# A nanobody against a GCN5 family N-acetyltransferase

The surface covered by this nanobody includes a helix rich in charged side chains, strands bearing aliphatic residues, and loops that present aromatic rings. It belongs to a GCN5 family N-acetyltransferase from Actinomycetota. All structures and binding effects described here are predictions, and none has been measured.

Target sequence: MFDSAVAWLTAQGRTGQWGSEPFSTDPARVARVEEWAAAGGMRIAEVDGEPAGCLVVGPAMPYVTPAPEPEVYVRVLVVDRRFPGRGIGAALLERARAEAAEQGISLVRVDCYAGDDGRLVKYYESQGFTRTEPFTVGEWPGQLLEMRL

Starting nanobody: QVQLVESGGGSVQAGGSLRLSCAASGSISSFFLVGWFRQAPGKEREGVAALVTSTRKTYYANSVKGRFTVSLDNAKNTVYLQMNSLKPEDTALYYCAALLHPGTYLSSSDEMDYWGQGTQVTVSA

Modelled complex:
């Protein structure tokens, strides 16, 4: 039953700010979505039976400091633009926290883009994460955050 | 600062071949994926090929499958696009792009994090 979720994820952006055209599937988008699905750890949130958001947990990104203990690492958090303000991101992050608790893991980490006046950093702080370490990859500013259970 | 610089464009007759290069100033293995895009005059930019850096898996638009090959040389910090059996409809400005993070909250999924300036490919009948 991942087929409809993969189709929904592949279609993301076709109705968004770019405005248009779905029918040549972009190889980079296909690559991204297939790697999300293949890695395992994909979770889908639904609104009224329709896919509305995606969480992927898995290994930490290669450019962040390794954790000193077992962790749940949030690699992907995406919310469908049709469902703003519905708490879908919060529900998906609660799922990550619950999975950590079920495994006896006390650390959940995430990294995000730190530009745009820290908009994403502030979002994760609002969800209970605390900044740990800023970093850069070339000119890409990043922020690592963590939550202790 | 990460920069992507394309080279290898030019003019060629239909049926010919060209190899495009995309040199990165930072470590290319740090990116999640690298892609090639193209834009013909008056048309929207379209994806051509992509390579996942950790697995080396490759993906192609249907219009180029079997003719184009994307590859990565970590030692030279360079991604290549080998273009064979070129057709006039392959004429376009070709861009290299890279994506660092696989995805975060809200719609970052449609934008690459870094873009090159492009290199022109012209295929004459």
């Amino acid at each position: 039953m991942f087929d409809s979720a993969v189709a929904w994820l592949t279609a993301q952006g076709r109705t968004g700010q770019w405005g248009s055209e779905p029918f040549s599937t972009d190889p980079a988008r296909v690559a991204r979505v297939e790697e999300w699905a293949a890695a395992g750890g994909m979770r889908i949130a639904e609104v009224d039976g329709e896919p509305a958001g995606c969480l992927v947990v898995g290994p930490a990104m290669p450019y962040v400091t390794p954790a000193p203990e077992p962790e749940v690492y949030v690699r992907v958090l995406v919310v469908d633009r049709r469902f703003p303000g519905r708490g879908i991101g919060a529900a998906l992050l609660e799922r990550a926290r619950a999975e950590a608790a079920e495994q006896g893991i006390s650390l959940v980490r995430v990294d995000c883009y730190a530009g745009d006046d820290g908009r994403l950093v502030k979002y994760y702080e609002s969800q209970g994460f605390t900044r740990t370490e800023p970093f850069t990859v070339g000119e890409w500013p990043g922020q690592l955050l963590e939550m202790r259970l | 600062q990460v920069q992507l610089v394309e080279s290898g464009g030019g003019s060629v007759q239909a049926g010919g071949s060209l190899r495009l290069s995309c040199a990165a100033s930072g470590s290319i293995s740090s990116f999640f994926l690298v892609g090639w895009f193209r834009q013909a005059p008056g048309k929207e930019r379209e994806g051509v090929a992509a390579l996942v850096t950790s697995t080396r898996k490759t993906y192609y638009a249907n219009s180029v499958k079997g003719r184009f090959t994307v590859s990565l040389d970590n030692a030279k910090n360079t991604v290549y696009l080998q273009m064979n059996s070129l057709k006039p409809e392959d004429t376009a400005l070709y861009y290299c792009a890279a994506l660092l993070h696989p995805g975060t909250y809200l719609s970052s999924s449609d934008e690459m994090d870094y873009w090159g300036q492009g290199t022109q490919v012209t295929v004459s009948a």

Residues are numbered sequentially along each chain, without an antibody numbering scheme. Every change is made in the binder, and each variant is compared with its parent, the best design so far.

## CDR3 along the helix, strands and loops

S109E leaves predicted affinity about the same. Glutamate keeps the backbone hydrogen bond to target R32 and adds a hydrogen bond to target T15, while binder S107 loses contact with target R81. The change is not kept.

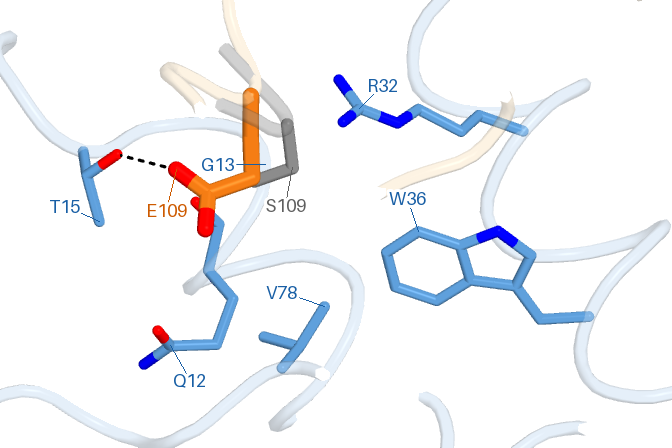
S109E near target T15, R32 and W36, with the old side chain gray, the new one orange and target residues blue. In every panel, a dashed line is a polar contact in that particular model; only those that persist from model to model count as bonds in the text.

Y105R also comes out level in the prediction. Tyrosine pairs its backbone with target L77 and rests against L120, whereas arginine only grazes this area. Binder S107 and S109 lose contacts too, so these interactions appear dispensable. The starting design remains the parent.

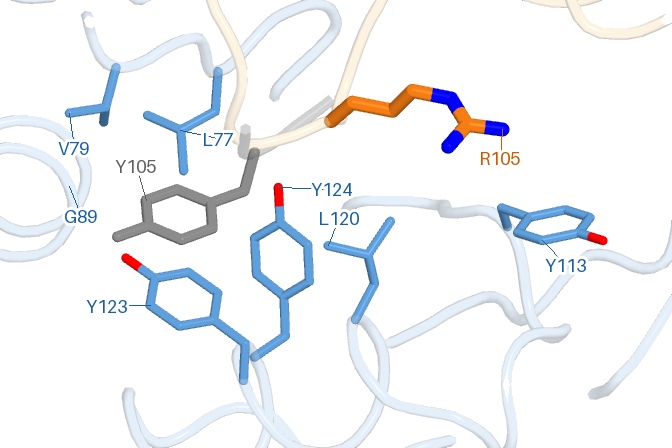
Y105R beside target L77, Y113 and L120.

L100V brings a predicted gain. Both side chains sit against target Y63, V137 and W140, but with valine, binder F31 reaches V137 and binder Y114 hydrogen-bonds to the target backbone at E139 and W140. The shorter side chain may let its neighbors settle closer. This variant becomes the parent.

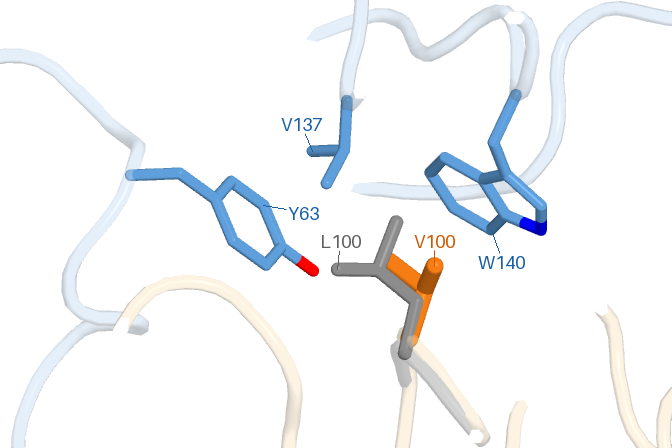
L100V among target Y63, V137 and W140.

With D113P, predicted affinity is essentially unchanged. Proline gives up aspartate's hydrogen bond and packing with target W140, and some neighboring contacts go as well. New ones, including a backbone bond from binder G103 to target L77, may compensate. Aspartate stays.

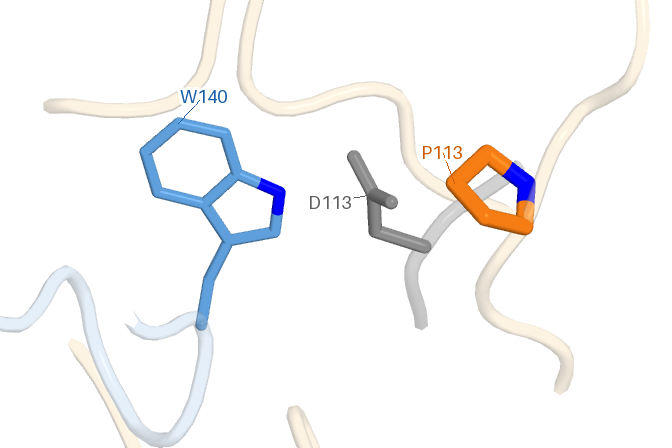
D113P next to target W140.

## The helical face, from CDR2 and CDR3

Y59F ties with the parent in the prediction and is set aside. Either ring lies against target P27, V30, A31 and E34, which suggests that the tyrosine hydroxyl contributes little here.

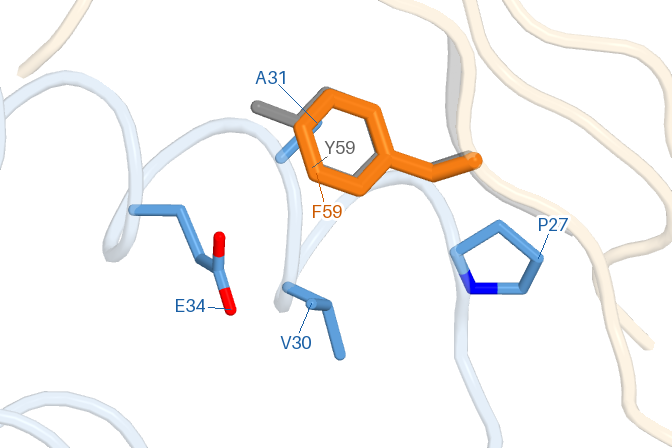
Y59F against target P27, V30, A31 and E34.

Together, S109Y and Y114N yield neither a predicted gain nor a loss. At 109, a glancing contact with target R32 becomes packing against L9, R29, R32 and W36, supported by hydrogen bonds. At 114, asparagine loses tyrosine's bonds to the target backbone at V137, E139 and W140. The effects may cancel, but the pair cannot show this, and neither change is kept.

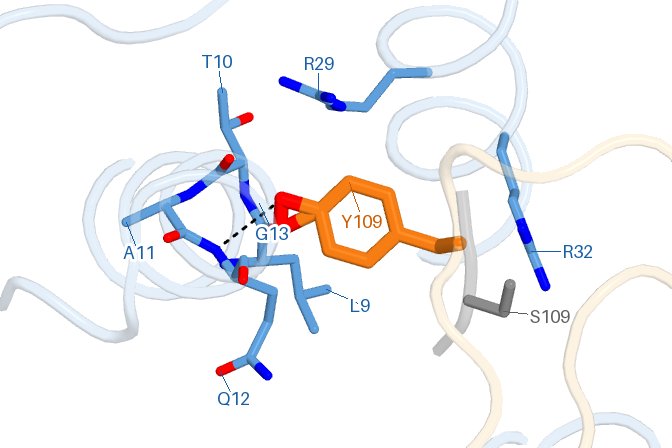
S109Y near target L9, R29 and R32, with the old binder laid onto the new pose.

S108R makes little difference to predicted affinity. Serine's hydrogen bond to target R81 gives way to a faint contact with target D116, and binder D110 loses its salt bridge to target R29. The contacts do not explain why this is tolerated. The parent is retained.

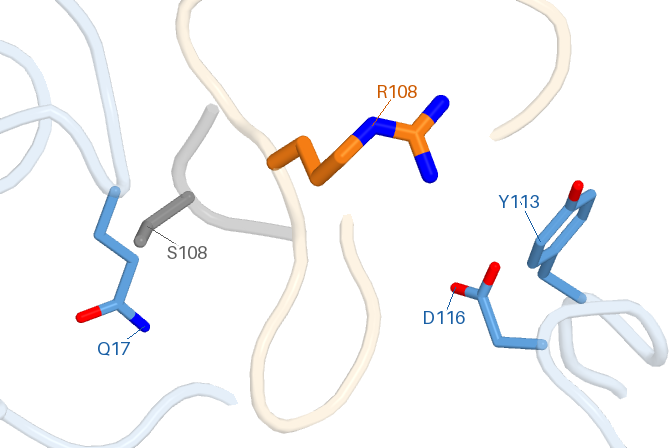
S108R near target Q17, Y113 and D116, with the old binder superimposed on the new pose.

## The strands and their surroundings

H101W produces a large predicted loss and is dropped. Histidine hydrogen-bonds to target D111 and lies against W140. The tryptophan variant cannot be placed reliably on the target, so its contacts are unknown. Plausibly, the larger ring cannot fit while preserving the bond to the carboxylate.

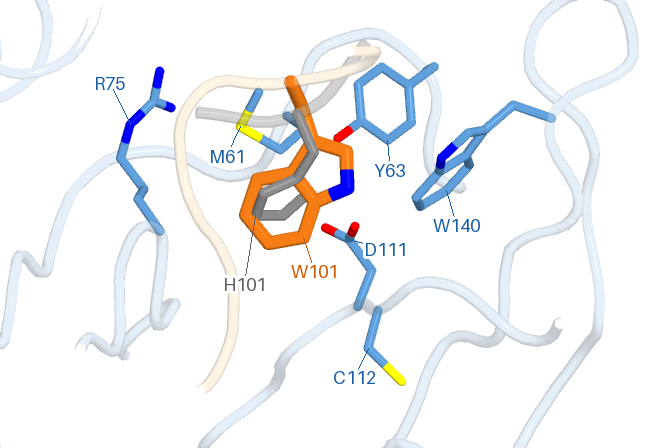
H101W with target Y63, D111 and W140.

The pair Y105D and S108D comes out ahead in the prediction. Binder residue 105 shifts its contact from target L77 to L120, and residue 108 trades its hydrogen bond to target R81 for a salt bridge with R29. Nearby, binder G103 gains a backbone bond to target L77, and binder T104 meets target V76 and V110. An acid suits the helix's arginines, although neither change can be credited alone. Both are carried forward.

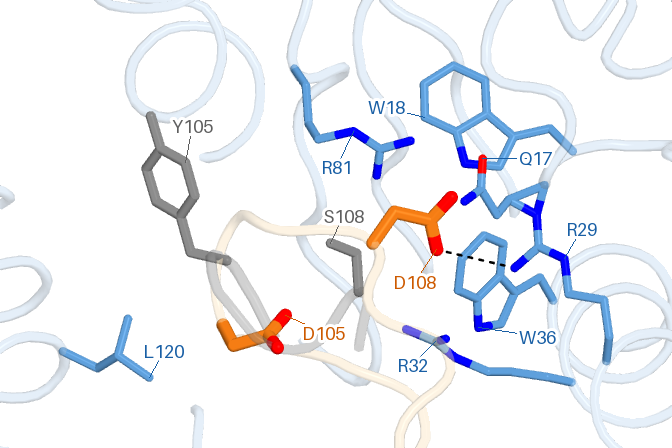
Y105D and S108D with target R29, R32, R81 and L120.

## Between the charged helix and the strands

Predicted affinity is lower with Y59L, so tyrosine stays. Leucine still covers target P27, V30 and A31 but no longer reaches E34, which both aromatic rings do. That missing contact may account for the result, even though binder K57 forms a salt bridge with E34.

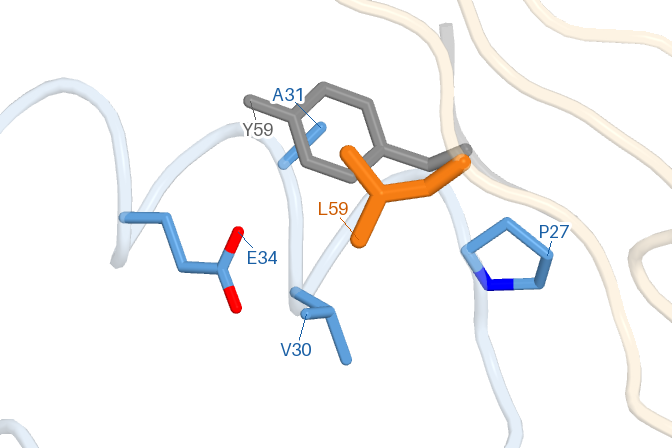
Y59L beside target P27, V30, A31 and E34.

D110N is about neutral in the prediction and is not adopted. Aspartate forms salt bridges with target R29 and R32, while asparagine stays against R29 and hydrogen-bonds to R32. A polar amide may suffice because binder D108 supplies a negative charge nearby.

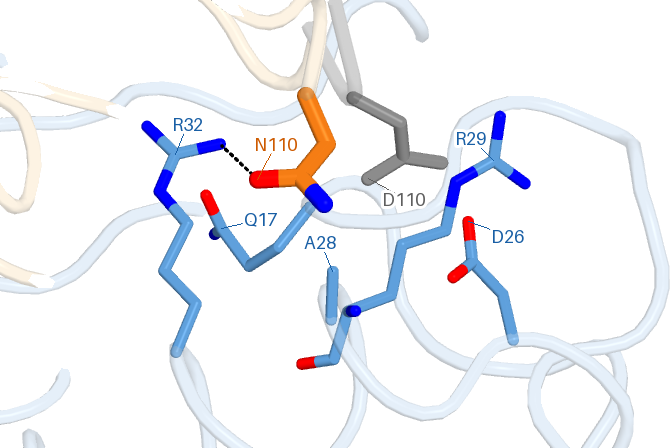
D110N near target R29 and R32.

T104I falls behind in the prediction. Threonine touches target V76 and V110, hydrogen-bonds to the backbone of target D111, and bonds to Y124 through its own backbone. Isoleucine instead contacts only target W140. Binder G103 and L106 lose their backbone bonds to target L77, and binder D108 its bridge to R29. The small, hydroxyl-bearing threonine probably helps seat the loop, and it is retained.

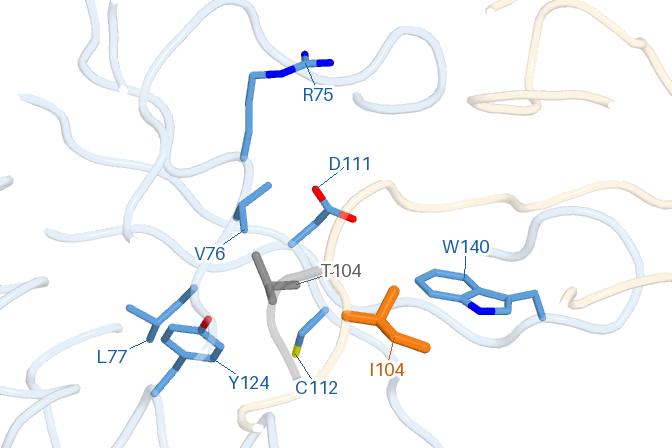
T104I among target V76, D111, Y124 and W140.

For Y59K, predicted affinity is higher. Lysine preserves the packing against target P27, V30 and A31 and forms a salt bridge with E34, while binder L33 and V52 gain contacts on the same helix. Its hydrocarbon stem seems to replace the ring while its amine engages the glutamate that leucine misses. This variant becomes the parent.

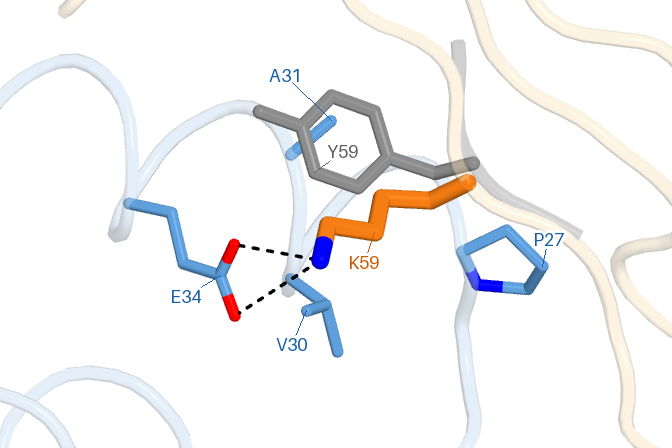
Y59K against target P27, V30, A31 and E34.

## The aromatic patch and the strand backbone

V100L, which restores the original leucine, gives a predicted loss. The side chain still meets target Y63, V137 and W140, but binder F31 leaves V137, binder Y114 loses its bond to target E139, and binder D110 its bridge to target R32. This partly mirrors L100V and supports the idea that size here governs how neighbors sit. Valine stays.

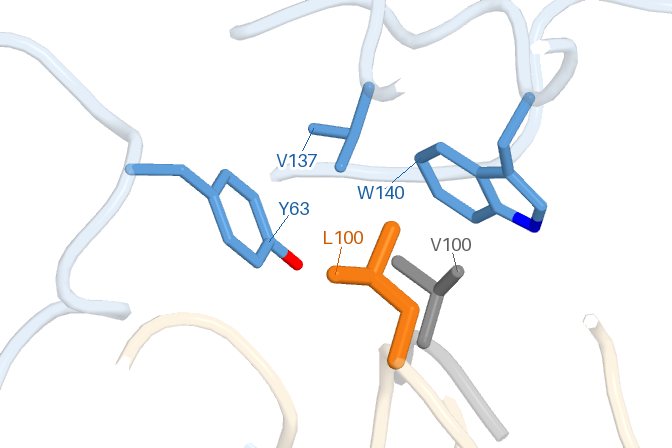
V100L among target Y63, V137 and W140.

G103Y comes out far behind in the prediction and is discarded. Glycine's backbone bond to target L77 is replaced by tyrosine packing along R75 to V78 and hydrogen-bonding to Y124. Meanwhile, binder T104 loses its hold on target V76, D111 and Y124. The ring probably displaces the loop, at a cost its own contacts cannot repay.

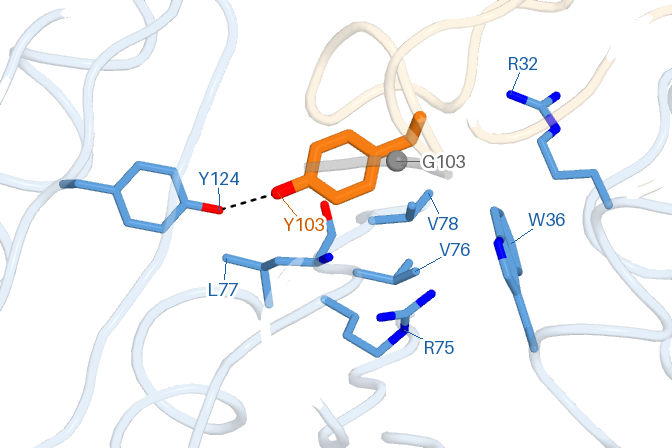
G103Y with target R75, V76, L77, V78 and Y124.

## The whole interface

The best design carries Y59K, L100V, Y105D and S108D. Its predicted affinity is far higher than that of the starting nanobody, and its interface is modelled with confidence.

Final nanobody: QVQLVESGGGSVQAGGSLRLSCAASGSISSFFLVGWFRQAPGKEREGVAALVTSTRKTKYANSVKGRFTVSLDNAKNTVYLQMNSLKPEDTALYYCAALVHPGTDLSDSDEMDYWGQGTQVTVSA

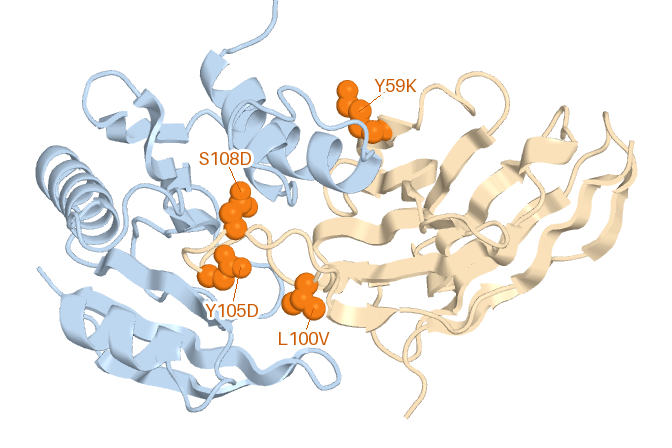
The final complex, with the target pale blue, the binder pale orange and side chains that differ from the start as orange spheres.

The predictions favor a CDR3 that lies close along the target's strands. Binder G103 and L106 pair with the backbone of target L77, while binder H101 and T104 hydrogen-bond to target D111. This stretch does best with histidine at 101, glycine at 103 and threonine at 104, preceded by a compact valine at 100 against target Y63, V137 and W140.

On the helix, the predictions favor complementary charge: lysine at binder 59 for target E34, and aspartate at 108, tested only together with aspartate at 105, for target R29 and R32. Binder positions 109, 110 and 113 tolerate the replacements tried. The changes to avoid are added bulk at 100, 101, 103 and 104, especially large rings at 101 and 103, and a side chain at 59 that falls short of target E34.